# Reshaping a minibinder's interface with the bleomycin resistance protein

The binder covered a stretch of beta strands and neighboring loops on the bleomycin resistance protein, a surface where aromatic side chains lay among polar and charged ones.

Target sequence: MKKVTQHVIPAVRVASYALSRPYYEKLGFRELWTHQFEPGHPVFAAIARGDMQIFLTEHVGDCAFGALVHFYVDDVDAVHAEFVRQGLHVTEPPGNDLGPSVRNMLMVDPDGNRLSFITVTEL

Starting minibinder, 81 residues: NKEKEKELEEKAKRFAKKIFKEWKEENPELGLTDKDYELLLKIAKTAIKQMEERGLELDDDEIEFLLVQIFTYALWYVRNR

Here is the predicted structure of the unmutated complex.
Amino acid sequence: MKKVTQHVIPAVRVASYALSRPYYEKLGFRELWTHQFEPGHPVFAAIARGDMQIFLTEHVGDCAFGALVHFYVDDVDAVHAEFVRQGLHVTEPPGNDLGPSVRNMLMVDPDGNRLSFITVTEL
Amino acid sequence: NKEKEKELEEKAKRFAKKIFKEWKEENPELGLTDKDYELLLKIAKTAIKQMEERGLELDDDEIEFLLVQIFTYALWYVRNR
């Protein structure tokens, strides 16, 4: 049996899950589940890109807008190419300003949450 | 499609019963009630249908973990709101 190994799952605040979902789908996230207590109530959702799960929440009291989340990926240049192909705006394209072993790209979602995609190369 | 819906509902009942029994045994201080079970069952029915619609290939442990995530959030929210 395969066990789920993620031990920390951040929640990211969104104003409208219906509007955020297509943005995150273009980033390569799949919807795992959504929850509403009643139709029309705030949505709480789990989405994942590969093994990297996060929550998106419409609930005001859960967290504030403007999160920062790091996603460590094997090849951020390949991820960047896919995002460009999807028509996404890339706020900061992949760069090595922090050193030759760290390559990062910044995306900003419709609510102002910062999503950093990072490749760390072993020397 | 009537048989598929019945199959998914029976699957949801199986997971809900297992999770509720274990939680009740492990956490008697929570005072879990029949209404809490009905919340869990509603969650399981909705989530398992969503997982099927998404074509997720999940084993039983993975399904249980996702259901526990939802139930943990929903129960906490209802009780502490």

All structures and binding changes here came from computational prediction, and none was measured.

At the start, the binder's third helix made most of the contacts. Its Leu66, Gln69 and Ile70 gathered around target Trp33, its Tyr73 lay against target Phe44, His59 and Asp62, and its Ala74, Tyr77 and Val78 met target Phe37. From the second helix, binder Gln50 and Arg54 reached target Thr34 and Glu31, respectively. Each design was made from the best one so far, called the baseline, and compared with it.

## 1. Q69N

Q69N: predicted binding deteriorated versus the baseline. Binder Gln69 had hydrogen-bonded to target Trp33 and Gln53 while resting against Trp33 and Phe55. Asparagine keeps the amide but is one carbon shorter, so it may have fallen short of those partners. The variant could not be placed reliably on the target, and the swap was dropped.

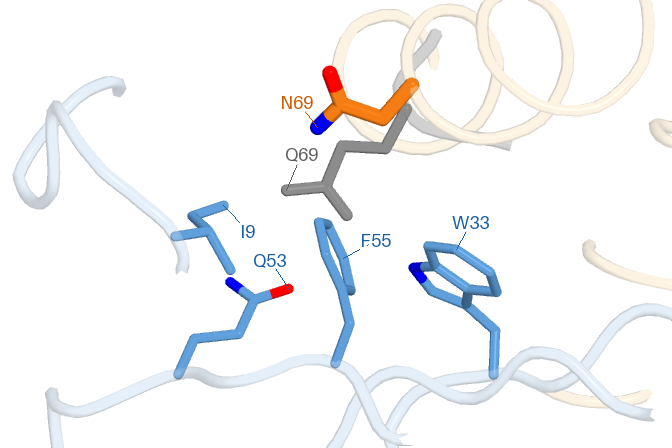
Q69N near target Ile9, Trp33, Gln53 and Phe55, with the old side chain gray, the new one orange and target residues blue. The close-ups each come from a single predicted structure, whose polar contacts are dashed; a bond that most other predictions lack is treated as absent in the text.

## 2. Y73F

With Y73F, modeled binding weakened. The swap kept the ring of binder Tyr73 but removed the hydroxyl that could bond to target Asp62. Losing that bond was a plausible cause, though there was no dependable model of the new complex to check. Tyrosine stayed.

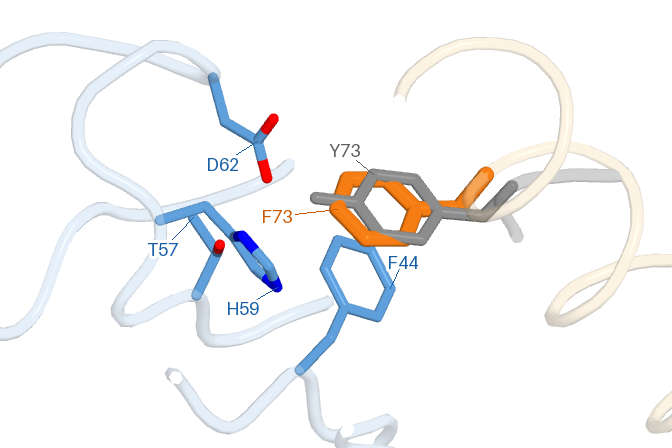
Y73F beside target Phe44, Thr57, His59 and Asp62.

## 3. Q50E and A74V

Modeling suggested that, upon Q50E and A74V, the binder lost affinity for the target. Binder Gln50 had hydrogen-bonded to both the backbone and side chain of target Thr34, and binder Ala74 had sat against target Phe37. Glutamate lacks the amide's hydrogen-bond donor, while valine needs more room than alanine. The binder's placement became uncertain, neither swap could be singled out, and both were dropped.

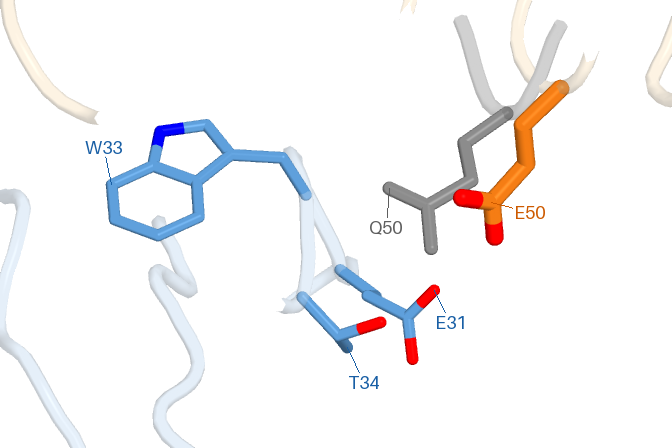
Q50E with target Glu31, Trp33 and Thr34.

## 4. L66Q

Introducing L66Q gave a large improvement in predicted binding. On the third helix, binder Leu66 had made nonpolar contact with target Leu32 and Trp33. Glutamine still lay against Trp33 and added hydrogen bonds to target Trp33 and Gln53, while binder Gln69 gave up its bond and packing with that tryptophan.

The site apparently suited a side chain that could both cover the indole ring and pair with the polar groups nearby. This design became the baseline.

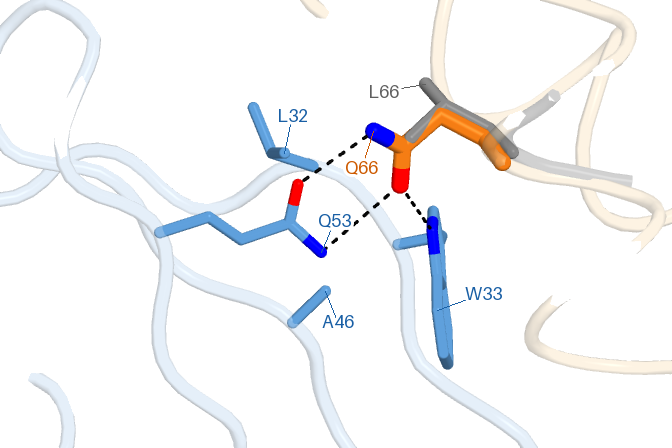
L66Q among target Leu32, Trp33, Ala46 and Gln53.

## 5. L56E

For the L56E variant, the computed result was a large loss of binding relative to the baseline. Binder Leu56, in the loop between the second and third helices, had leaned on target Leu32, whereas glutamate only grazed target Glu31. Trading a nonpolar contact for a like-charged neighbor probably hurt.

The binder also shifted. Its Leu39 and Lys42 reached target Phe37, and Lys42 paired with target Glu38, but its Gln66 lost the bond to target Trp33 and its Gln50 and Arg54 lost packing. The swap was discarded.

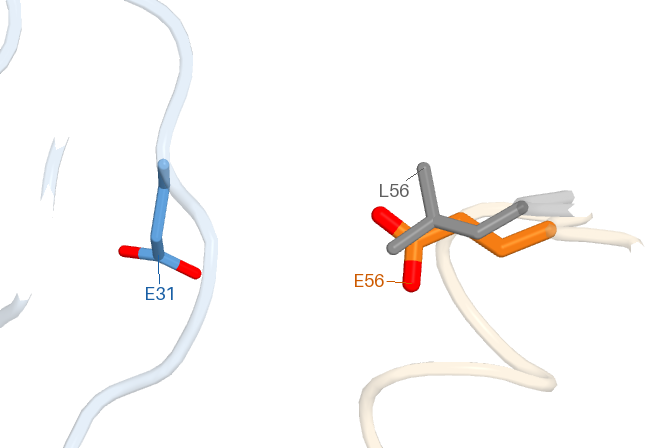
L56E near target Glu31, with the old binder laid onto the new pose.

## 6. Q69E and I70A

Q69E with I70A: predicted binding fell sharply versus the baseline. Glutamate preserved the contacts of binder Gln69 with target Ile9 and Phe55, but not its hydrogen bond to target Gln53. Alanine at binder position 70 still touched target Trp33 but no longer reached His35. A charge in nonpolar surroundings and thinner packing could each have contributed, and neither swap was kept.

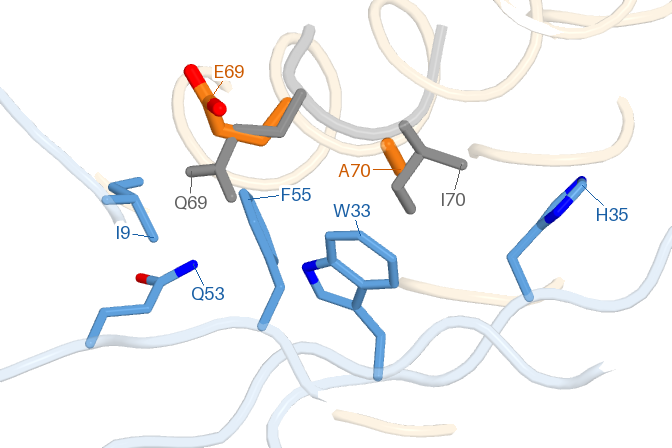
Q69E and I70A facing target Ile9, Trp33, His35, Gln53 and Phe55.

## 7. L56E and Q66A

With L56E and Q66A, binding was predicted to weaken. Binder Glu56 formed a salt bridge with target Arg30 in place of leucine's contact with target Leu32. Binder Ala66 only brushed target Trp33 and could not make glutamine's hydrogen bonds.

The loss was milder than with L56E alone, perhaps because the glutamate found a positive partner this time, but the contacts did not settle why. The baseline stood.

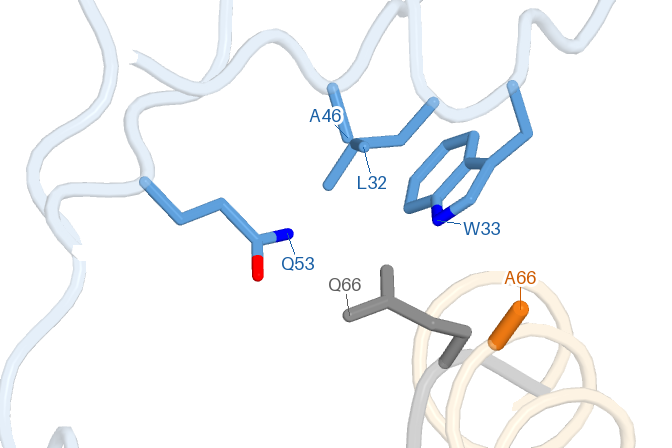
Q66A beside target Leu32, Trp33, Ala46 and Gln53.

## 8. M51W and L56V

Modeling suggested that M51W and L56V together cost the binder much of its affinity. On the second helix, binder Met51 had scarcely reached target Leu32 and Trp33, and tryptophan gained a hydrogen bond to the Leu32 backbone. However, the shorter binder Val56 made no lasting contact, and binder Gln50 came away from target Trp33. The new bond seemingly could not repay the lost packing, and both swaps were dropped.

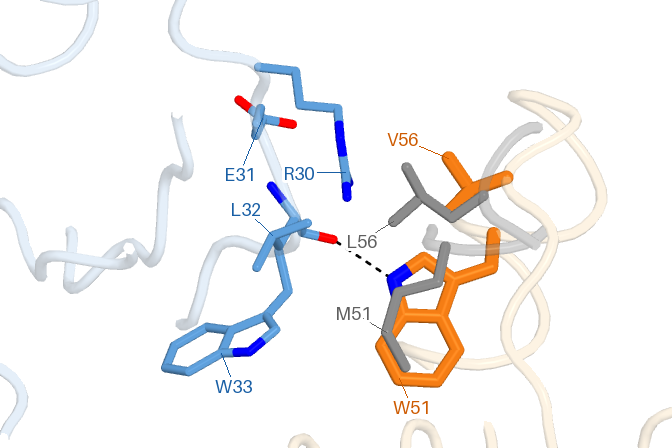
M51W and L56V along target Arg30, Glu31, Leu32 and Trp33.

## 9. Q69Y

Introducing Q69Y brought a steep decline in predicted binding. Like binder Gln69, tyrosine lay against target Ile9 and Phe55, but it made no hydrogen bond to target Gln53. Nonpolar contact alone appeared insufficient here, and the ring's bulk may have added to the cost. Glutamine was retained.

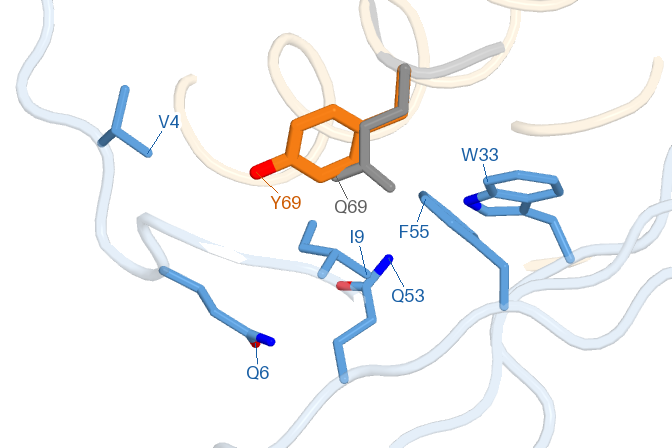
Q69Y among target Val4, Gln6, Ile9, Trp33, Gln53 and Phe55.

## 10. Y73L and V78I

For the variant with Y73L and V78I, computed binding showed a loss relative to the baseline. Binder Leu73 touched target Trp33 and Phe44 but lacked tyrosine's contacts with His59 and Asp62, and binder Tyr77 took up a bond to that aspartate. Binder Ile78 met target Phe37 as valine had. The contacts pointed toward position 73, without isolating it, and neither swap was carried forward.

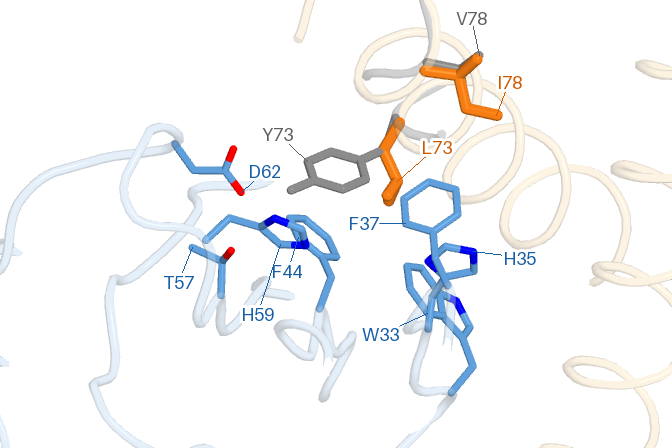
Y73L and V78I near target Trp33, Phe37, Phe44, His59 and Asp62.

## 11. Q50E and R81E

Q50E with R81E: modeled binding deteriorated greatly versus the baseline. Binder Glu50 held the bond to the backbone of target Thr34 but lost its side chain and the contact with target Trp33. In the baseline, the binder's terminal Arg81 had bonded to the backbone of target Gly61 and formed a salt bridge with target Asp62. Glutamate there made no stable contact, plausibly because the aspartate repelled it. Both swaps were set aside.

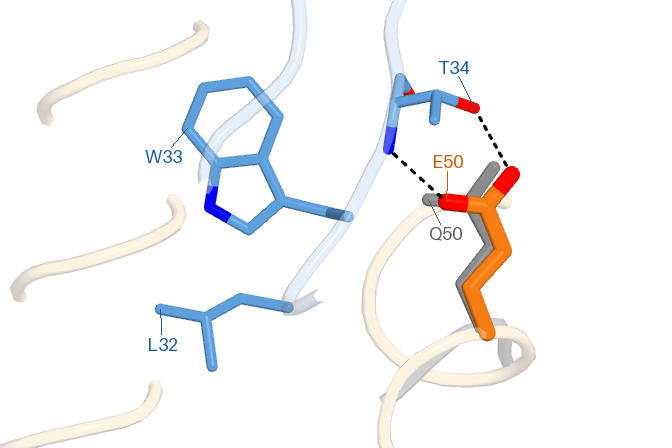
Q50E next to target Leu32, Trp33 and Thr34.

## 12. Y73Q

With Y73Q, predicted binding weakened. Binder Gln73 still touched target Phe44 but engaged neither His59 nor Asp62, and a new contact between binder Met51 and target Trp33 did not make up the difference. A flexible polar side chain seemed a poor substitute for a ring holding a hydroxyl at its tip. The baseline was unchanged.

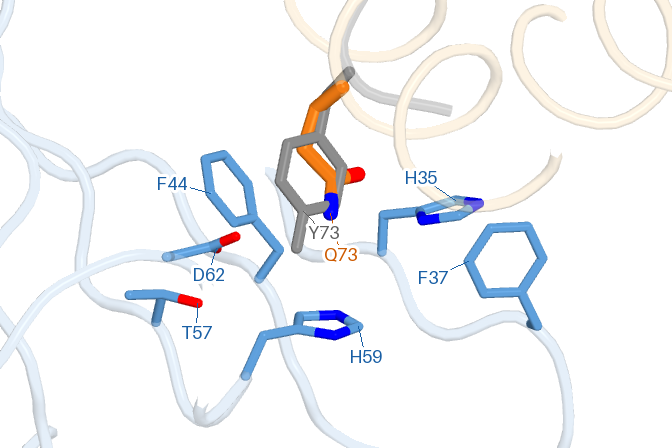
Y73Q with target Phe37, Phe44, His59 and Asp62.

## 13. Q50W and R81Q

Modeling indicated a large loss of affinity upon Q50W and R81Q. Binder Trp50 spread over target Glu31, Trp33 and Thr34 without glutamine's hydrogen bonds, and binder Arg54 stopped packing against target Glu31. Binder Gln81 lost arginine's hold on target Gly61 and Asp62. Polar contacts vanished at both sites, so either swap could have been responsible, and neither was kept.

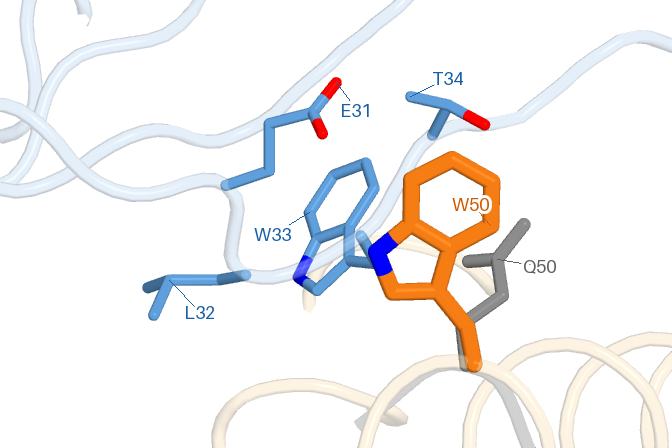
Q50W over target Glu31, Leu32, Trp33 and Thr34.

## 14. D61Q and Q69S

Introducing D61Q and Q69S produced a large decline in expected binding. Early in the third helix, binder Asp61 had rested against target Lys3, and glutamine instead bonded to the backbone of target Met1. Binder Ser69 only skimmed target Trp33 and Phe55, losing Ile9 and the bond to Gln53. Serine was probably too short, although removing a negative charge near the lysine may also have mattered. Both swaps were dropped.

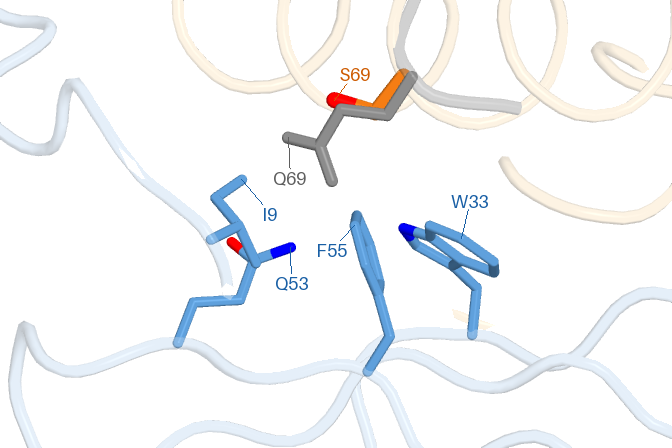
Q69S facing target Ile9, Trp33, Gln53 and Phe55.

## 15. Y73R

For the Y73R variant, the predicted result was a loss of binding relative to the baseline. Binder Arg73 lay against target Phe44 and His59, hydrogen-bonded to His59 and formed a salt bridge with Asp62. These favorable-looking contacts did not readily explain the result. Binder Tyr77 did lose contact with target His59, and a flexible arginine may cost more to hold in place than a ring. Tyrosine remained.

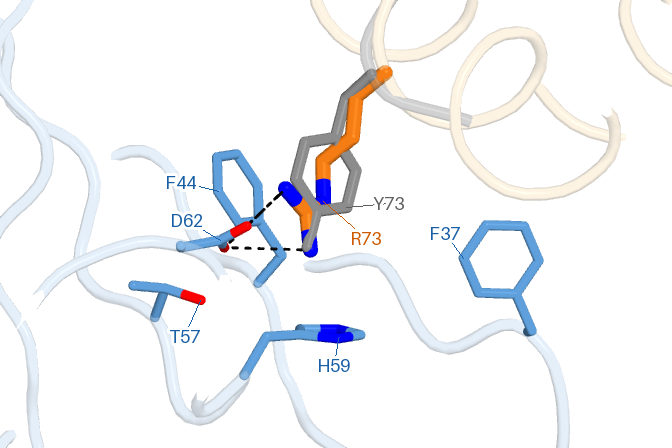
Y73R among target Phe37, Phe44, Thr57, His59 and Asp62.

## 16. R54Q and Q69S

R54Q with Q69S: computed binding dropped far below the baseline. Binder Arg54 had formed a salt bridge with target Glu31, whereas neutral glutamine made only glancing contact with target Arg21 and Glu31. Binder Ser69 again lost the bond to target Gln53 and the firm contacts with Ile9 and Phe55. The two effects could not be separated, and both swaps were discarded.

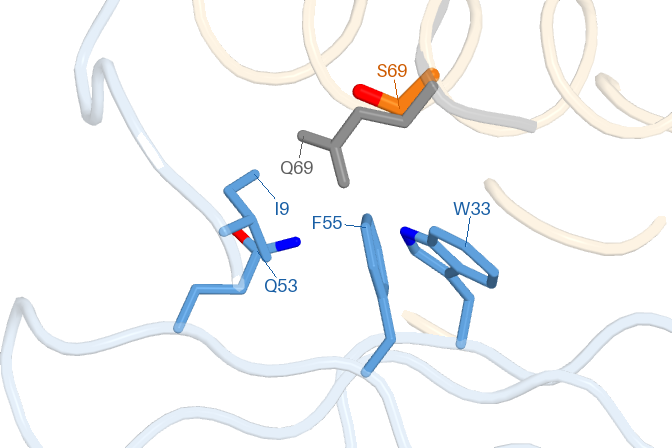
Q69S near target Ile9, Trp33, Gln53 and Phe55.

## 17. Q50I

With Q50I, modeled binding weakened. Isoleucine could not reproduce the hydrogen bonds from binder Gln50 to target Thr34, and it sat only loosely against that strand. Binder Lys42, Ile43 and Tyr73 gained contacts elsewhere, while binder Arg54 lost packing with target Glu31. The strand's available backbone appeared to call for a polar partner, and glutamine stayed.

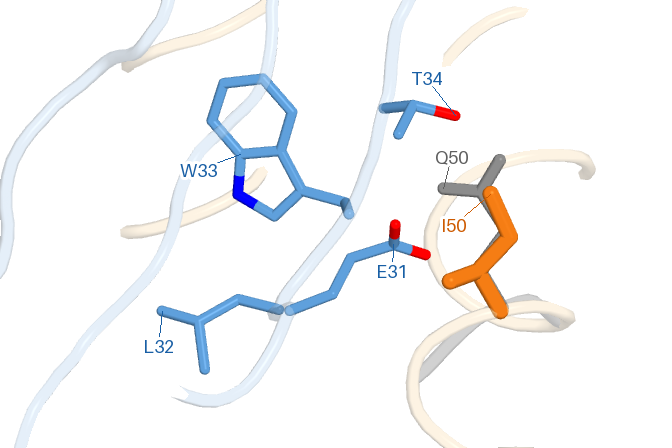
Q50I along target Glu31, Leu32, Trp33 and Thr34.

## 18. R54K and Y77K

Modeling suggested that, upon R54K and Y77K, the binder gained affinity for the target. Binder Lys54 preserved the salt bridge with target Glu31 and also reached Leu32. Binder Lys77 lay along target Phe37 and His59, as tyrosine had, and added a salt bridge with target Asp62. Binder Gln50 lost its bond to the side chain of target Thr34 but kept the backbone one.

Lysine's nonpolar stem and charged tip plausibly suited both sites, though neither swap was tested alone. Both were kept.

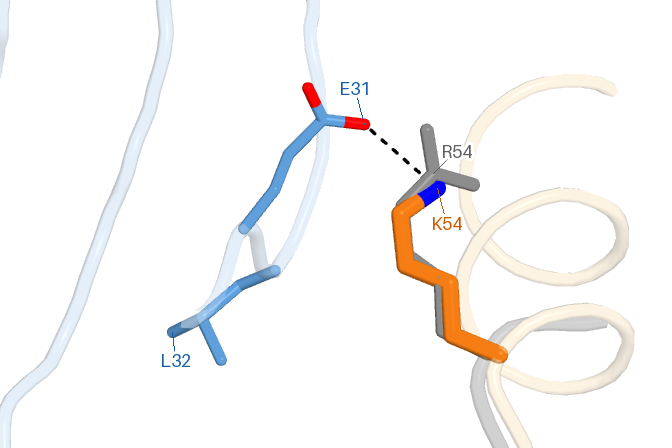
R54K beside target Glu31 and Leu32.

## What the target wanted from a binder

The best design carried R54K, L66Q and Y77K. It was predicted to bind far better than the starting design, and its interface was modeled with confidence.

Final sequence: NKEKEKELEEKAKRFAKKIFKEWKEENPELGLTDKDYELLLKIAKTAIKQMEEKGLELDDDEIEFQLVQIFTYALWKVRNR

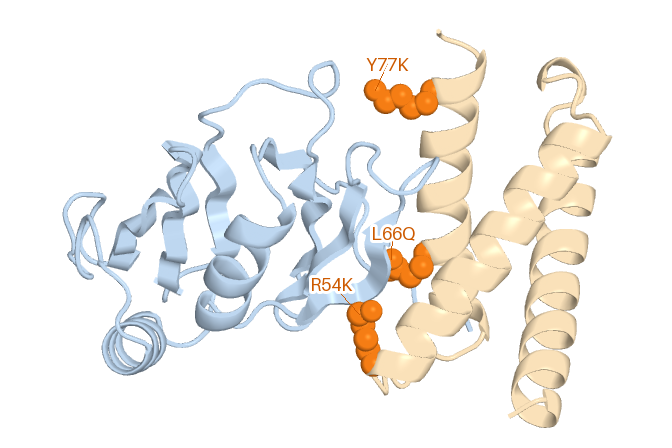
The whole final complex, with the target pale blue, the binder pale orange and the R54K, L66Q and Y77K side chains as orange spheres.

At the center of the interface, the predictions favored side chains that both packed and hydrogen-bonded. Glutamine at binder position 66, engaging target Trp33 and Gln53, gave the only gain traceable to a single swap. Glutamine was also preferred at binder position 69, against target Ile9, Gln53 and Phe55, and at position 50, against the backbone of target Thr34. At binder position 73, tyrosine fared best, spanning target Phe44, His59 and Asp62.

Around that center, the favored design kept nonpolar contacts: binder Leu56 on target Leu32, binder Phe65 on target Val4 and Ile9, binder Ile70 on target Trp33 and His35, and binder Ala74 and Val78 on target Phe37. Lysines at binder positions 54 and 77 complemented target Glu31 and Asp62.

The predictions disfavored shortening or enlarging binder Gln69, replacing Tyr73, making position 50 nonpolar and putting an acid at position 56. Designs with glutamate at binder position 50, 69 or 81 also fared worse, though always alongside another swap. New contacts elsewhere did not rescue designs that gave up the central hydrogen bonds.